Antibody substitutions at the PH domain of Caenorhabditis elegans Son of sevenless homolog

A protein surface that mixes charged side chains, nonpolar patches and exposed backbone poses a problem of balance, since a binder must displace water while giving the polar groups it buries new partners. The PH domain of the Caenorhabditis elegans Son of sevenless homolog presented such a surface to a series of antibody Fv designs. All structures and all effects on binding were computed, not measured.

Target sequence: ELEKDGDLGMIRPSLQFSSEITKNKKWKTERFVYIFDQMIVLCKRHRNTLKFKDRLAVHSIDVFDIPDSEVTNCFKIESHDKSSLPKIYHFVCKNPEEKRQWMAVLVKVTT

Starting Fv: VH: QITLKESGPTLVKPTQTLTLTCTFSGFLLSTSDVHASWIRQPPGKALEWLALIAHSGRKYNNPSLKSRLTVTKDTSKNQVVLTMTNMDPVDTATYYCARVDGGGYFDYWGQGTLVTVSS VL: DIQMTQSPSSLSTSVGDRVTITCRASQGIYNDLAWYQQKPGKAPKLLIYEASSLQSGVASRFSGSGSGTDFTFTISSLQPEDVATYFCQQSKGSEITFGQGTKLEIK

The two are predicted to dock like this:
Amino acid sequence: ELEKDGDLGMIRPSLQFSSEITKNKKWKTERFVYIFDQMIVLCKRHRNTLKFKDRLAVHSIDVFDIPDSEVTNCFKIESHDKSSLPKIYHFVCKNPEEKRQWMAVLVKVTT
Amino acid sequence: QITLKESGPTLVKPTQTLTLTCTFSGFLLSTSDVHASWIRQPPGKALEWLALIAHSGRKYNNPSLKSRLTVTKDTSKNQVVLTMTNMDPVDTATYYCARVDGGGYFDYWGQGTLVTVSS
Amino acid sequence: DIQMTQSPSSLSTSVGDRVTITCRASQGIYNDLAWYQQKPGKAPKLLIYEASSLQSGVASRFSGSGSGTDFTFTISSLQPEDVATYFCQQSKGSEITFGQGTKLEIK
């Protein structure tokens, strides 16, 4: 069952551990995110279409608040599904309210 | 400046256990969301992934070598350690440690250490 | 598990030529593929991640494309310092695997 969907910013994987993320002109990318009650689907928007990028099992992720710093309104998802290697995603919201909304849904489906 | 350095013996006899240490500089394993991995390369041959230890402490081993490999992390020393049992001459290779980003790519590598297994 | 087959195994071309190297996965890996450069006696260097994204500090003459099972690495205009072995790597499965490599030389 679909719980939430929408566009989210994301720190490019190659930059998410850099000490000066925002100095890179192309530090942020976009994902269209679906949250279902059992899975999360990450897509890349291409004009009028969505290209599949990844699928995460809800019971195999942890969600972390990231305090505001160089990048604001950020939260992290860490995948620990044993069928694949661990992946880390840093999502960037437009404002604090959007972050609260996304995190509330993520907490709901992971508990 | 991020650097990784492998240390350990360069000559090991067959059946002995190899222990290699990777020391990280320029960032802290304790506060970073990165993983660490060991990779080897026999002379003139392809890279072979050995093991990965995630930020969380979860461990992943190459299944063909699973029973021989142990990877551990000591965040107080900023080190990751590989132990490989029952060494054989076919295990002669350059051993690398590498940092793994959140997408599973090796963004920083040590310079490698050649380990020769012979009697 | 997921095997990576790389071609050609070696390539000899002239400075200024366009170089193309391919990598095929034994099963779909979406875009979870990287390309590395390894110069003799040195550790590999990450060039391309997520099939087509250029790593920071890497020259723009390097590029990657493809998805699913078929991937291509391109050097638009070969430079003398590009002499190296190039490897692909997949990160989709529970085990990381590399292509066998392509040795690139100058005629």

Numbering is sequential along each chain and follows no antibody scheme. The prefixes H: and L: mark the binder's heavy and light chains, and unprefixed residues belong to the target. Each design was made from and compared with the parent sequence, the best up to that point.

The first design, H:D33L + H:H35I + H:H55R, ranked far lower than the starting Fv. In CDR-H1, H:Asp33 had formed a salt bridge with Lys76 and H:His35 had rested against Pro86 and Ile88, while H:His55 in CDR-H2 had grazed Glu78. The variant could not be placed reliably on the target, so the cause remained uncertain.

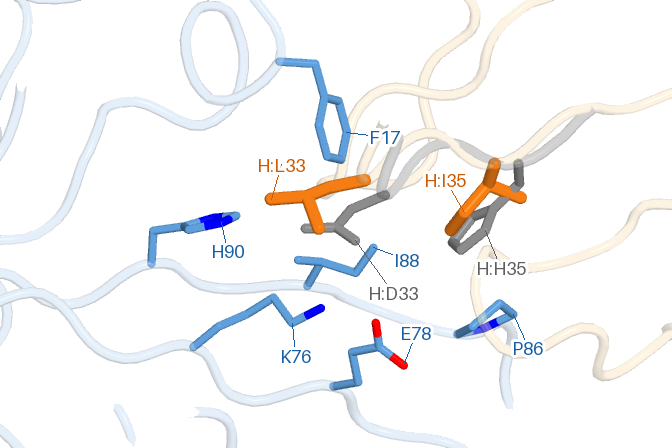
H:D33L and H:H35I near Lys76, Pro86 and Ile88, with old side chains gray, new ones orange and target residues blue. The close-ups each come from a single predicted structure, whose polar contacts are dashed; the description keeps to bonds found in a majority of the models.

H:G103L, in CDR-H3, was predicted to stabilize the complex greatly. Glycine had only brushed Pro13, Gln16 and Lys87, whereas leucine packed against Pro13, Lys87 and Tyr89, probably burying nonpolar surface that had been poorly covered. Hydrogen bonds also appeared from H:His55 to Glu78, L:Tyr30 to Arg55 and L:Asn31 to the Phe52 backbone, although some packing was lost elsewhere. This design became the parent sequence.

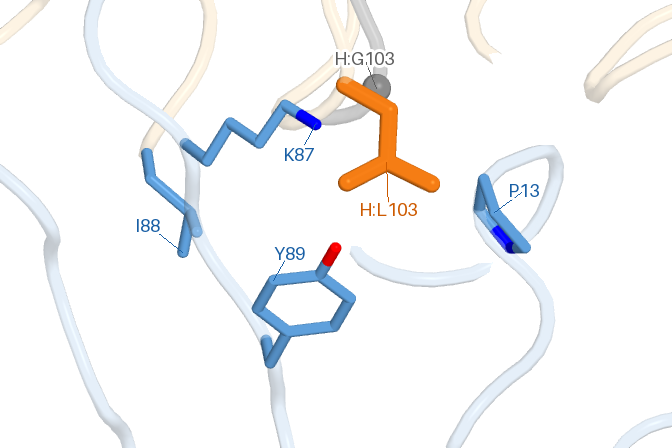
H:G103L with Pro13, Lys87, Ile88 and Tyr89 of the target.

Predicted affinity was much lower for H:D33M + H:Y60R + H:D101V. These substitutions removed the carboxylate paired with Lys76, the CDR-H2 ring lying on Leu85 and Pro86, and a CDR-H3 side chain touching Pro13. No dependable binding geometry emerged, and their effects could not be separated.

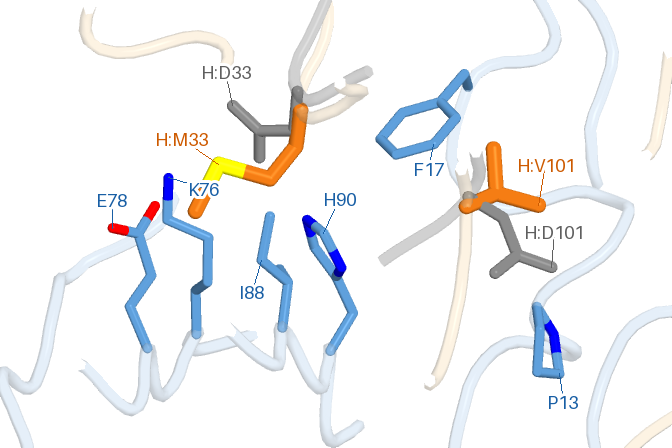
H:D33M and H:D101V overlaid on the parent pose, near Pro13, Phe17 and Lys76.

H:G102V was expected to reduce affinity. The backbone hydrogen bond from this CDR-H3 position to Ile88, a strand residue, survived, and valine added packing against Pro13, Gln16, Phe17 and Ile88. The contacts therefore did not explain the decline; the loop may have needed glycine's small size or backbone freedom.

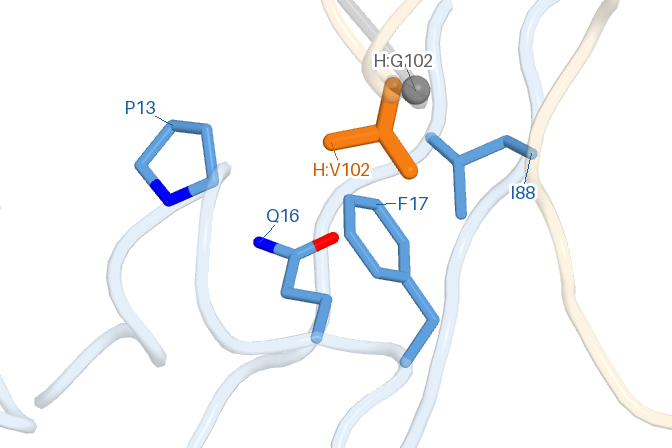
H:G102V among Pro13, Gln16, Phe17 and Ile88.

In CDR-L3, L:I96N was predicted to be harmful. Asparagine met Leu85 as isoleucine had, but an amide probably recovered little of its desolvation cost against a hydrocarbon side chain. L:Asn31 also lost its hydrogen bonds to the backbone of Phe52 and Lys53.

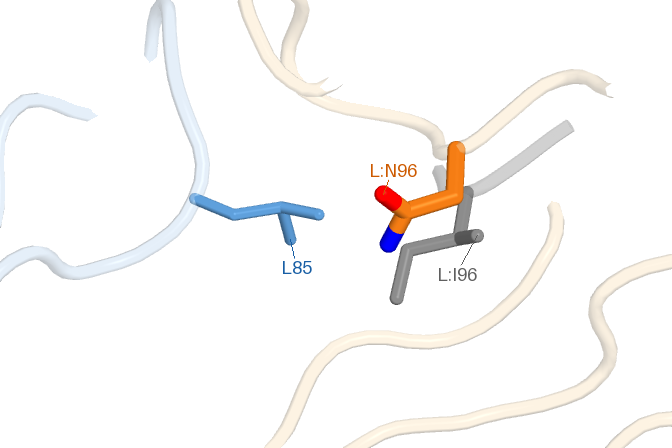
L:I96N beside Leu85 of the target.

The design H:R99Y + L:Y30N + L:D32S ranked lower. H:Tyr99 in CDR-H3 engaged Ser14 and Leu15, where arginine had made little contact. In CDR-L1, however, L:Asn30 lost the tyrosine's hydrogen bond to Arg55 and most of its contact with Phe52, and L:Ser32 could not replace the salt bridge to Lys87. The pose shifted, and the losses apparently outweighed the gains.

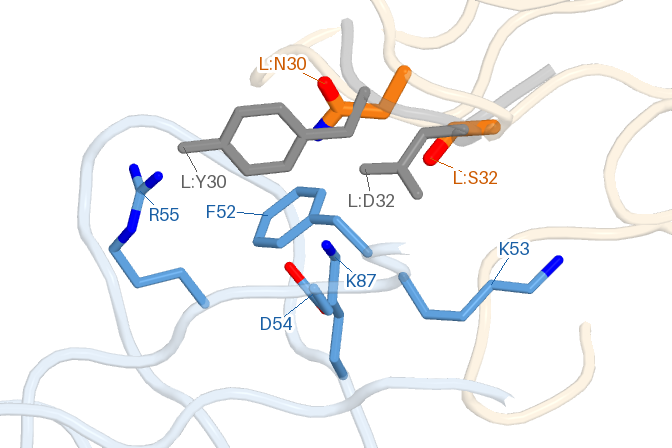
L:Y30N and L:D32S near Phe52, Asp54, Arg55 and Lys87.

H:D33Y alone was predicted to destabilize the complex severely. Tyrosine kept the packing against Phe17 and Ile88 and touched Lys76, but formed no salt bridge, and the bond from H:His55 to Glu78 disappeared. The aspartate's attraction to Lys76 seemed to matter more than its repulsion from nearby Glu78.

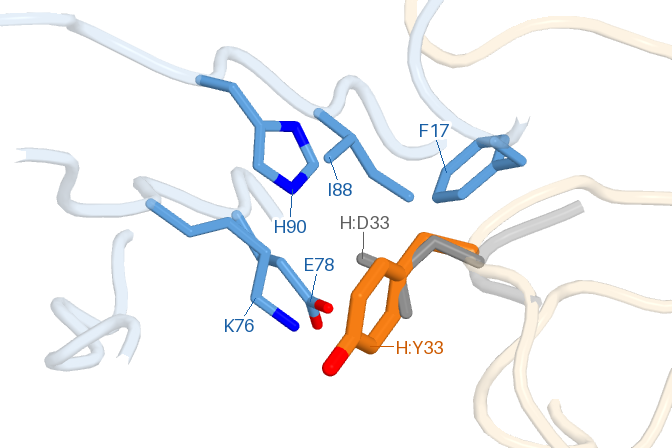
H:D33Y with Phe17, Lys76, Glu78 and Ile88.

With H:D33E + H:R99N + L:Y49I, predicted affinity was lower. H:Glu33 preserved the Lys76 salt bridge and hydrogen-bonded to His90, while H:Asn99 met Leu15 in a shifted pose. In the framework, L:Ile49 touched Arg12 but lacked the tyrosine's hydrogen bond to it and its packing against Pro13. No single substitution could be blamed.

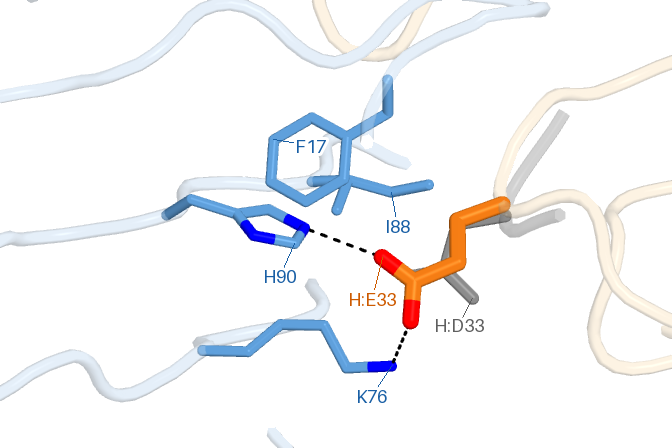
H:D33E near Phe17, Lys76, Ile88 and His90.

H:H55R + H:Y60N + H:L103G ranked far lower. H:Arg55 formed a salt bridge with Glu78, but H:Asn60 no longer covered Pro86, and H:Gly103 gave up the packing against Pro13, Lys87 and Tyr89. The backbone bond between H:Gly102 and Ile88 also vanished. Given its earlier effect alone, removing the leucine probably contributed heavily.

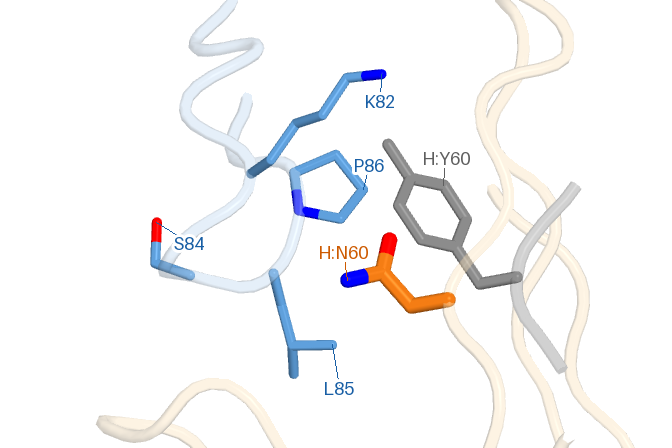
H:Y60N beside Lys82, Ser84, Leu85 and Pro86.

The combination H:D33E + H:G102R + L:S94Y was expected to reduce affinity sharply. In the parent sequence, H:Asp33 had paired with Lys76, while H:Gly102 and L:Ser94 of CDR-L3 had bonded backbone to backbone with Ile88 and Ser83, respectively. Bulkier residues may have obstructed these close approaches, but the modelled complex was too uncertain to tell.

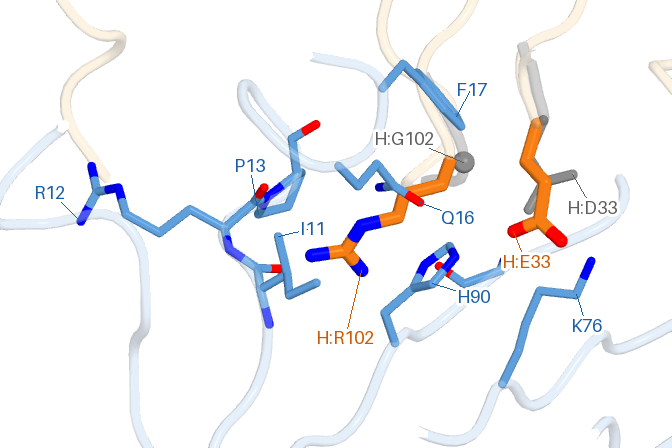
H:G102R and H:D33E superimposed on the parent pose, near Pro13, Phe17, Lys76 and Ile88.

H:D33L by itself was predicted to be very harmful. Leucine lay against Phe17 and Lys76 without a salt bridge, and hydrogen bonds from L:Tyr30 and L:Asn31 were lost. Since leucine resembles aspartate in shape, the missing charge was a likelier cause than bulk.

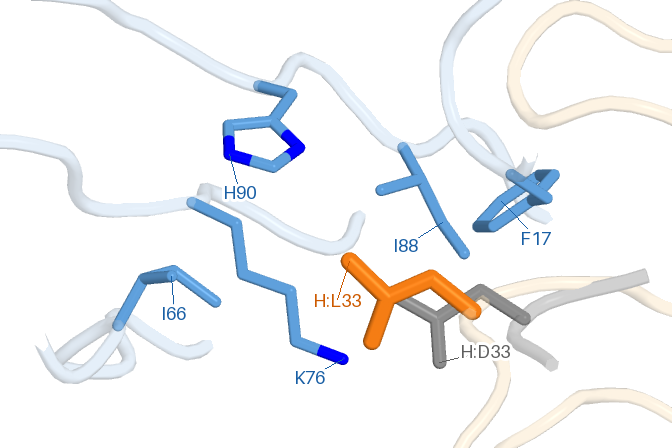
H:D33L among Phe17, Ile66, Lys76 and Ile88.

H:R99Y + L:Y30K + L:N31M ranked below the parent sequence. H:Tyr99 gained a hydrogen bond to the Ser14 backbone, but L:Lys30 kept only the Phe52 contact and lost the bond to Arg55. L:Met31 could not reproduce the asparagine's bonds to the Phe52 and Lys53 backbone. The pose also moved, and H:Leu103 lost its packing against Pro13 and Lys87.

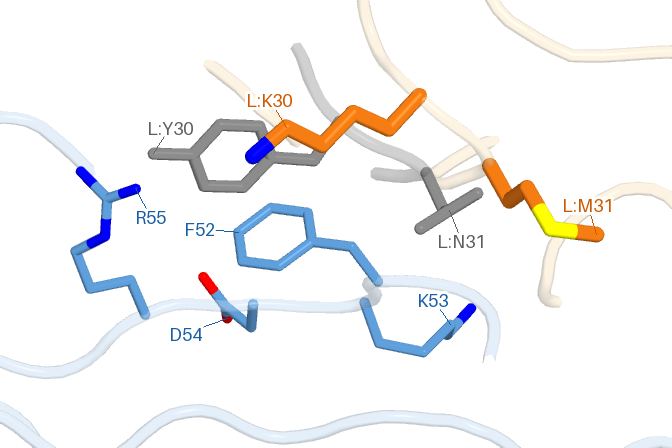
L:Y30K and L:N31M alongside the target segment from Phe52 to Arg55.

L:I96V was predicted to be harmless, ranking about level with the parent sequence, and was not carried forward. The shorter valine scarcely reached Leu85. Taken with the asparagine result, this suggested that nonpolar character mattered more here than close packing.

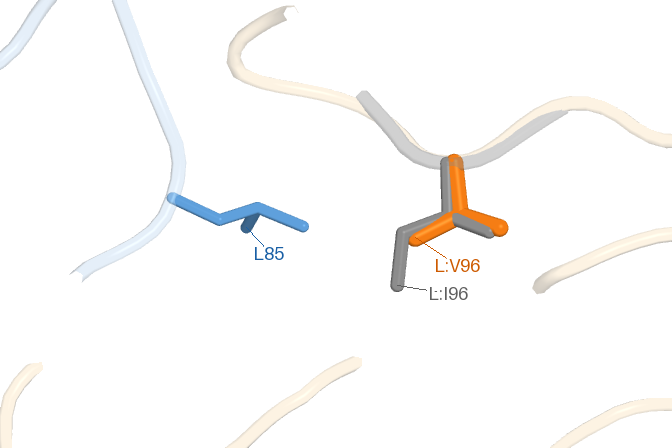
L:I96V next to Leu85 of the target.

For H:D33F, predicted affinity was far lower. The ring touched Phe17 but lost the Ile88 packing and the Lys76 salt bridge, and some CDR-L1 hydrogen bonds disappeared. As with tyrosine and leucine, nonpolar contact appeared unable to make up for the carboxylate.

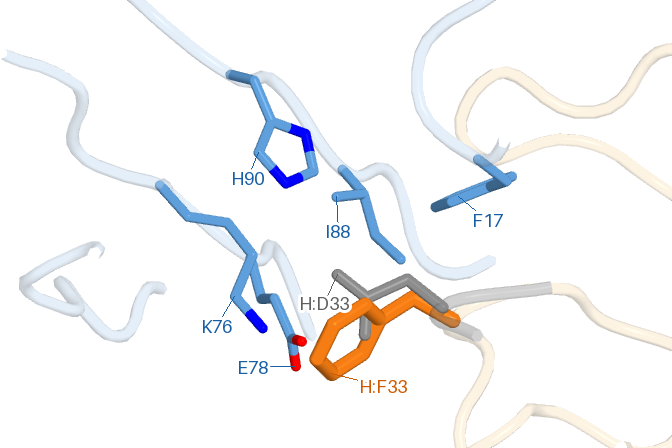
H:D33F with Phe17, Lys76, Glu78 and Ile88.

H:H55R + H:V100M + L:N31D was expected to enhance affinity. H:Arg55 turned a hydrogen bond with Glu78 into a salt bridge, despite lying near the like charge of Lys76. L:Asp31 exchanged hydrogen bonds to the target backbone for salt bridges with Lys44 and Lys53, while H:Met100 in CDR-H3 grazed Pro86, where valine had made no lasting contact. Better charge pairing was a plausible explanation, although none of these substitutions was tested alone. All three entered the parent sequence.

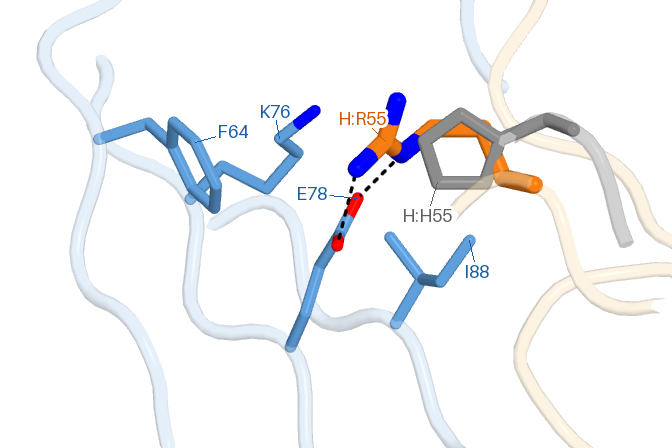
H:H55R near Phe64, Lys76, Glu78 and Ile88.

On this background, H:G102W ranked lower. Tryptophan retained the backbone bond to Ile88 and spread over Ile11, Arg12, Pro13, Ile88 and His90. As with valine, added contact brought no benefit, perhaps because the loop paid to accommodate a side chain.

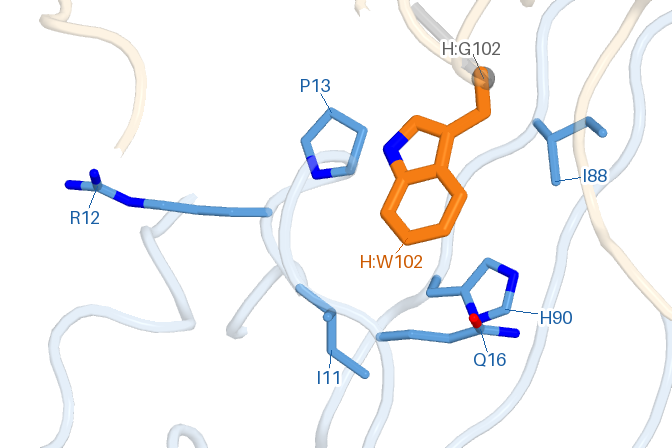
H:G102W among Ile11, Arg12, Pro13, Ile88 and His90.

L:S56N left predicted affinity essentially unchanged. This CDR-L2 position lay at the margin of the interface, where serine had no consistent partner and asparagine only skimmed Asn24. The parent sequence was kept.

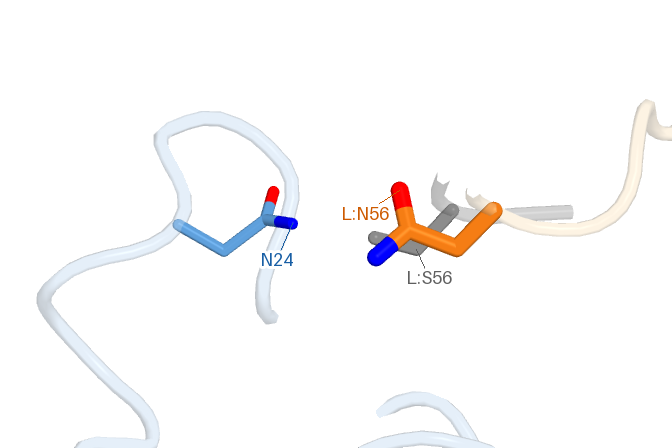
L:S56N beside Asn24 of the target.

H:G102W + L:E50S + L:L54E was predicted to destabilize the complex greatly. H:Trp102 packed along Met10 to Pro13 and against Ile88, but the backbone bond to Ile88 was absent. In CDR-L2, L:Ser50 lost the glutamate's salt bridges to Arg31, Lys44 and Lys53, and L:Glu54 lost the bond from its backbone to Arg12. The larger decline than with H:G102W alone implicated the light-chain pair, plausibly through the broken salt bridges.

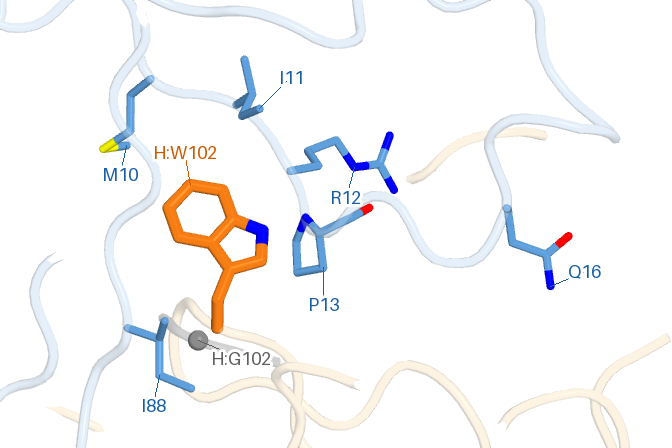
H:G102W with Met10, Ile11, Arg12, Pro13 and Ile88.

The best design overall carried H:H55R + H:V100M + H:G103L + L:N31D. It ranked far higher than the starting Fv, and its interface was predicted with confidence.

Final Fv: VH: QITLKESGPTLVKPTQTLTLTCTFSGFLLSTSDVHASWIRQPPGKALEWLALIARSGRKYNNPSLKSRLTVTKDTSKNQVVLTMTNMDPVDTATYYCARMDGLGYFDYWGQGTLVTVSS VL: DIQMTQSPSSLSTSVGDRVTITCRASQGIYDDLAWYQQKPGKAPKLLIYEASSLQSGVASRFSGSGSGTDFTFTISSLQPEDVATYFCQQSKGSEITFGQGTKLEIK

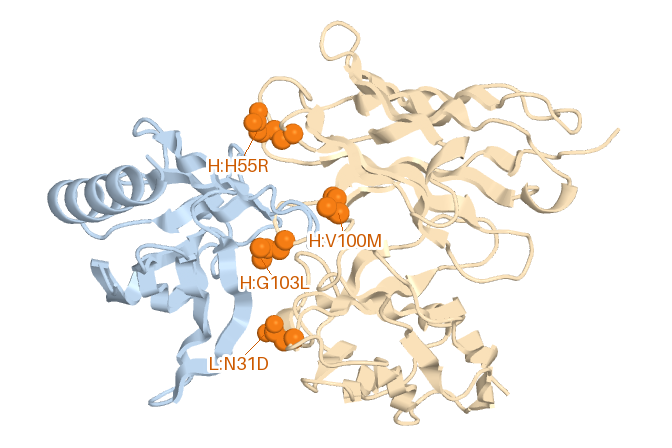
The final complex, with the target pale blue, the binder pale orange and side chains that differ from the start as orange spheres.

Overall, the predictions favored a binder that combined nonpolar packing with matched charges. The clearest preferences, each isolated by single substitutions, were for the nonpolar H:Leu103 against Pro13 and Tyr89, the acidic H:Asp33 opposite Lys76, and H:Gly102 where the backbone bonded to Ile88. An aliphatic residue, L:Ile96 or L:Val96, suited Leu85. Evidence from combined substitutions was less direct, but supported L:Asp31 and L:Glu50 at the basic patch of Arg31, Lys44 and Lys53, and H:Arg55 at Glu78. It likewise supported the aromatic H:Tyr60 on Leu85 and Pro86, L:Tyr30 on Phe52, and L:Tyr49 at Arg12 and Pro13. The predictions disfavored hydrophobic replacements for H:Asp33, added bulk at H:Gly102, an amide in place of L:Ile96, and combinations that stripped the light chain of its salt bridges or tyrosine contacts.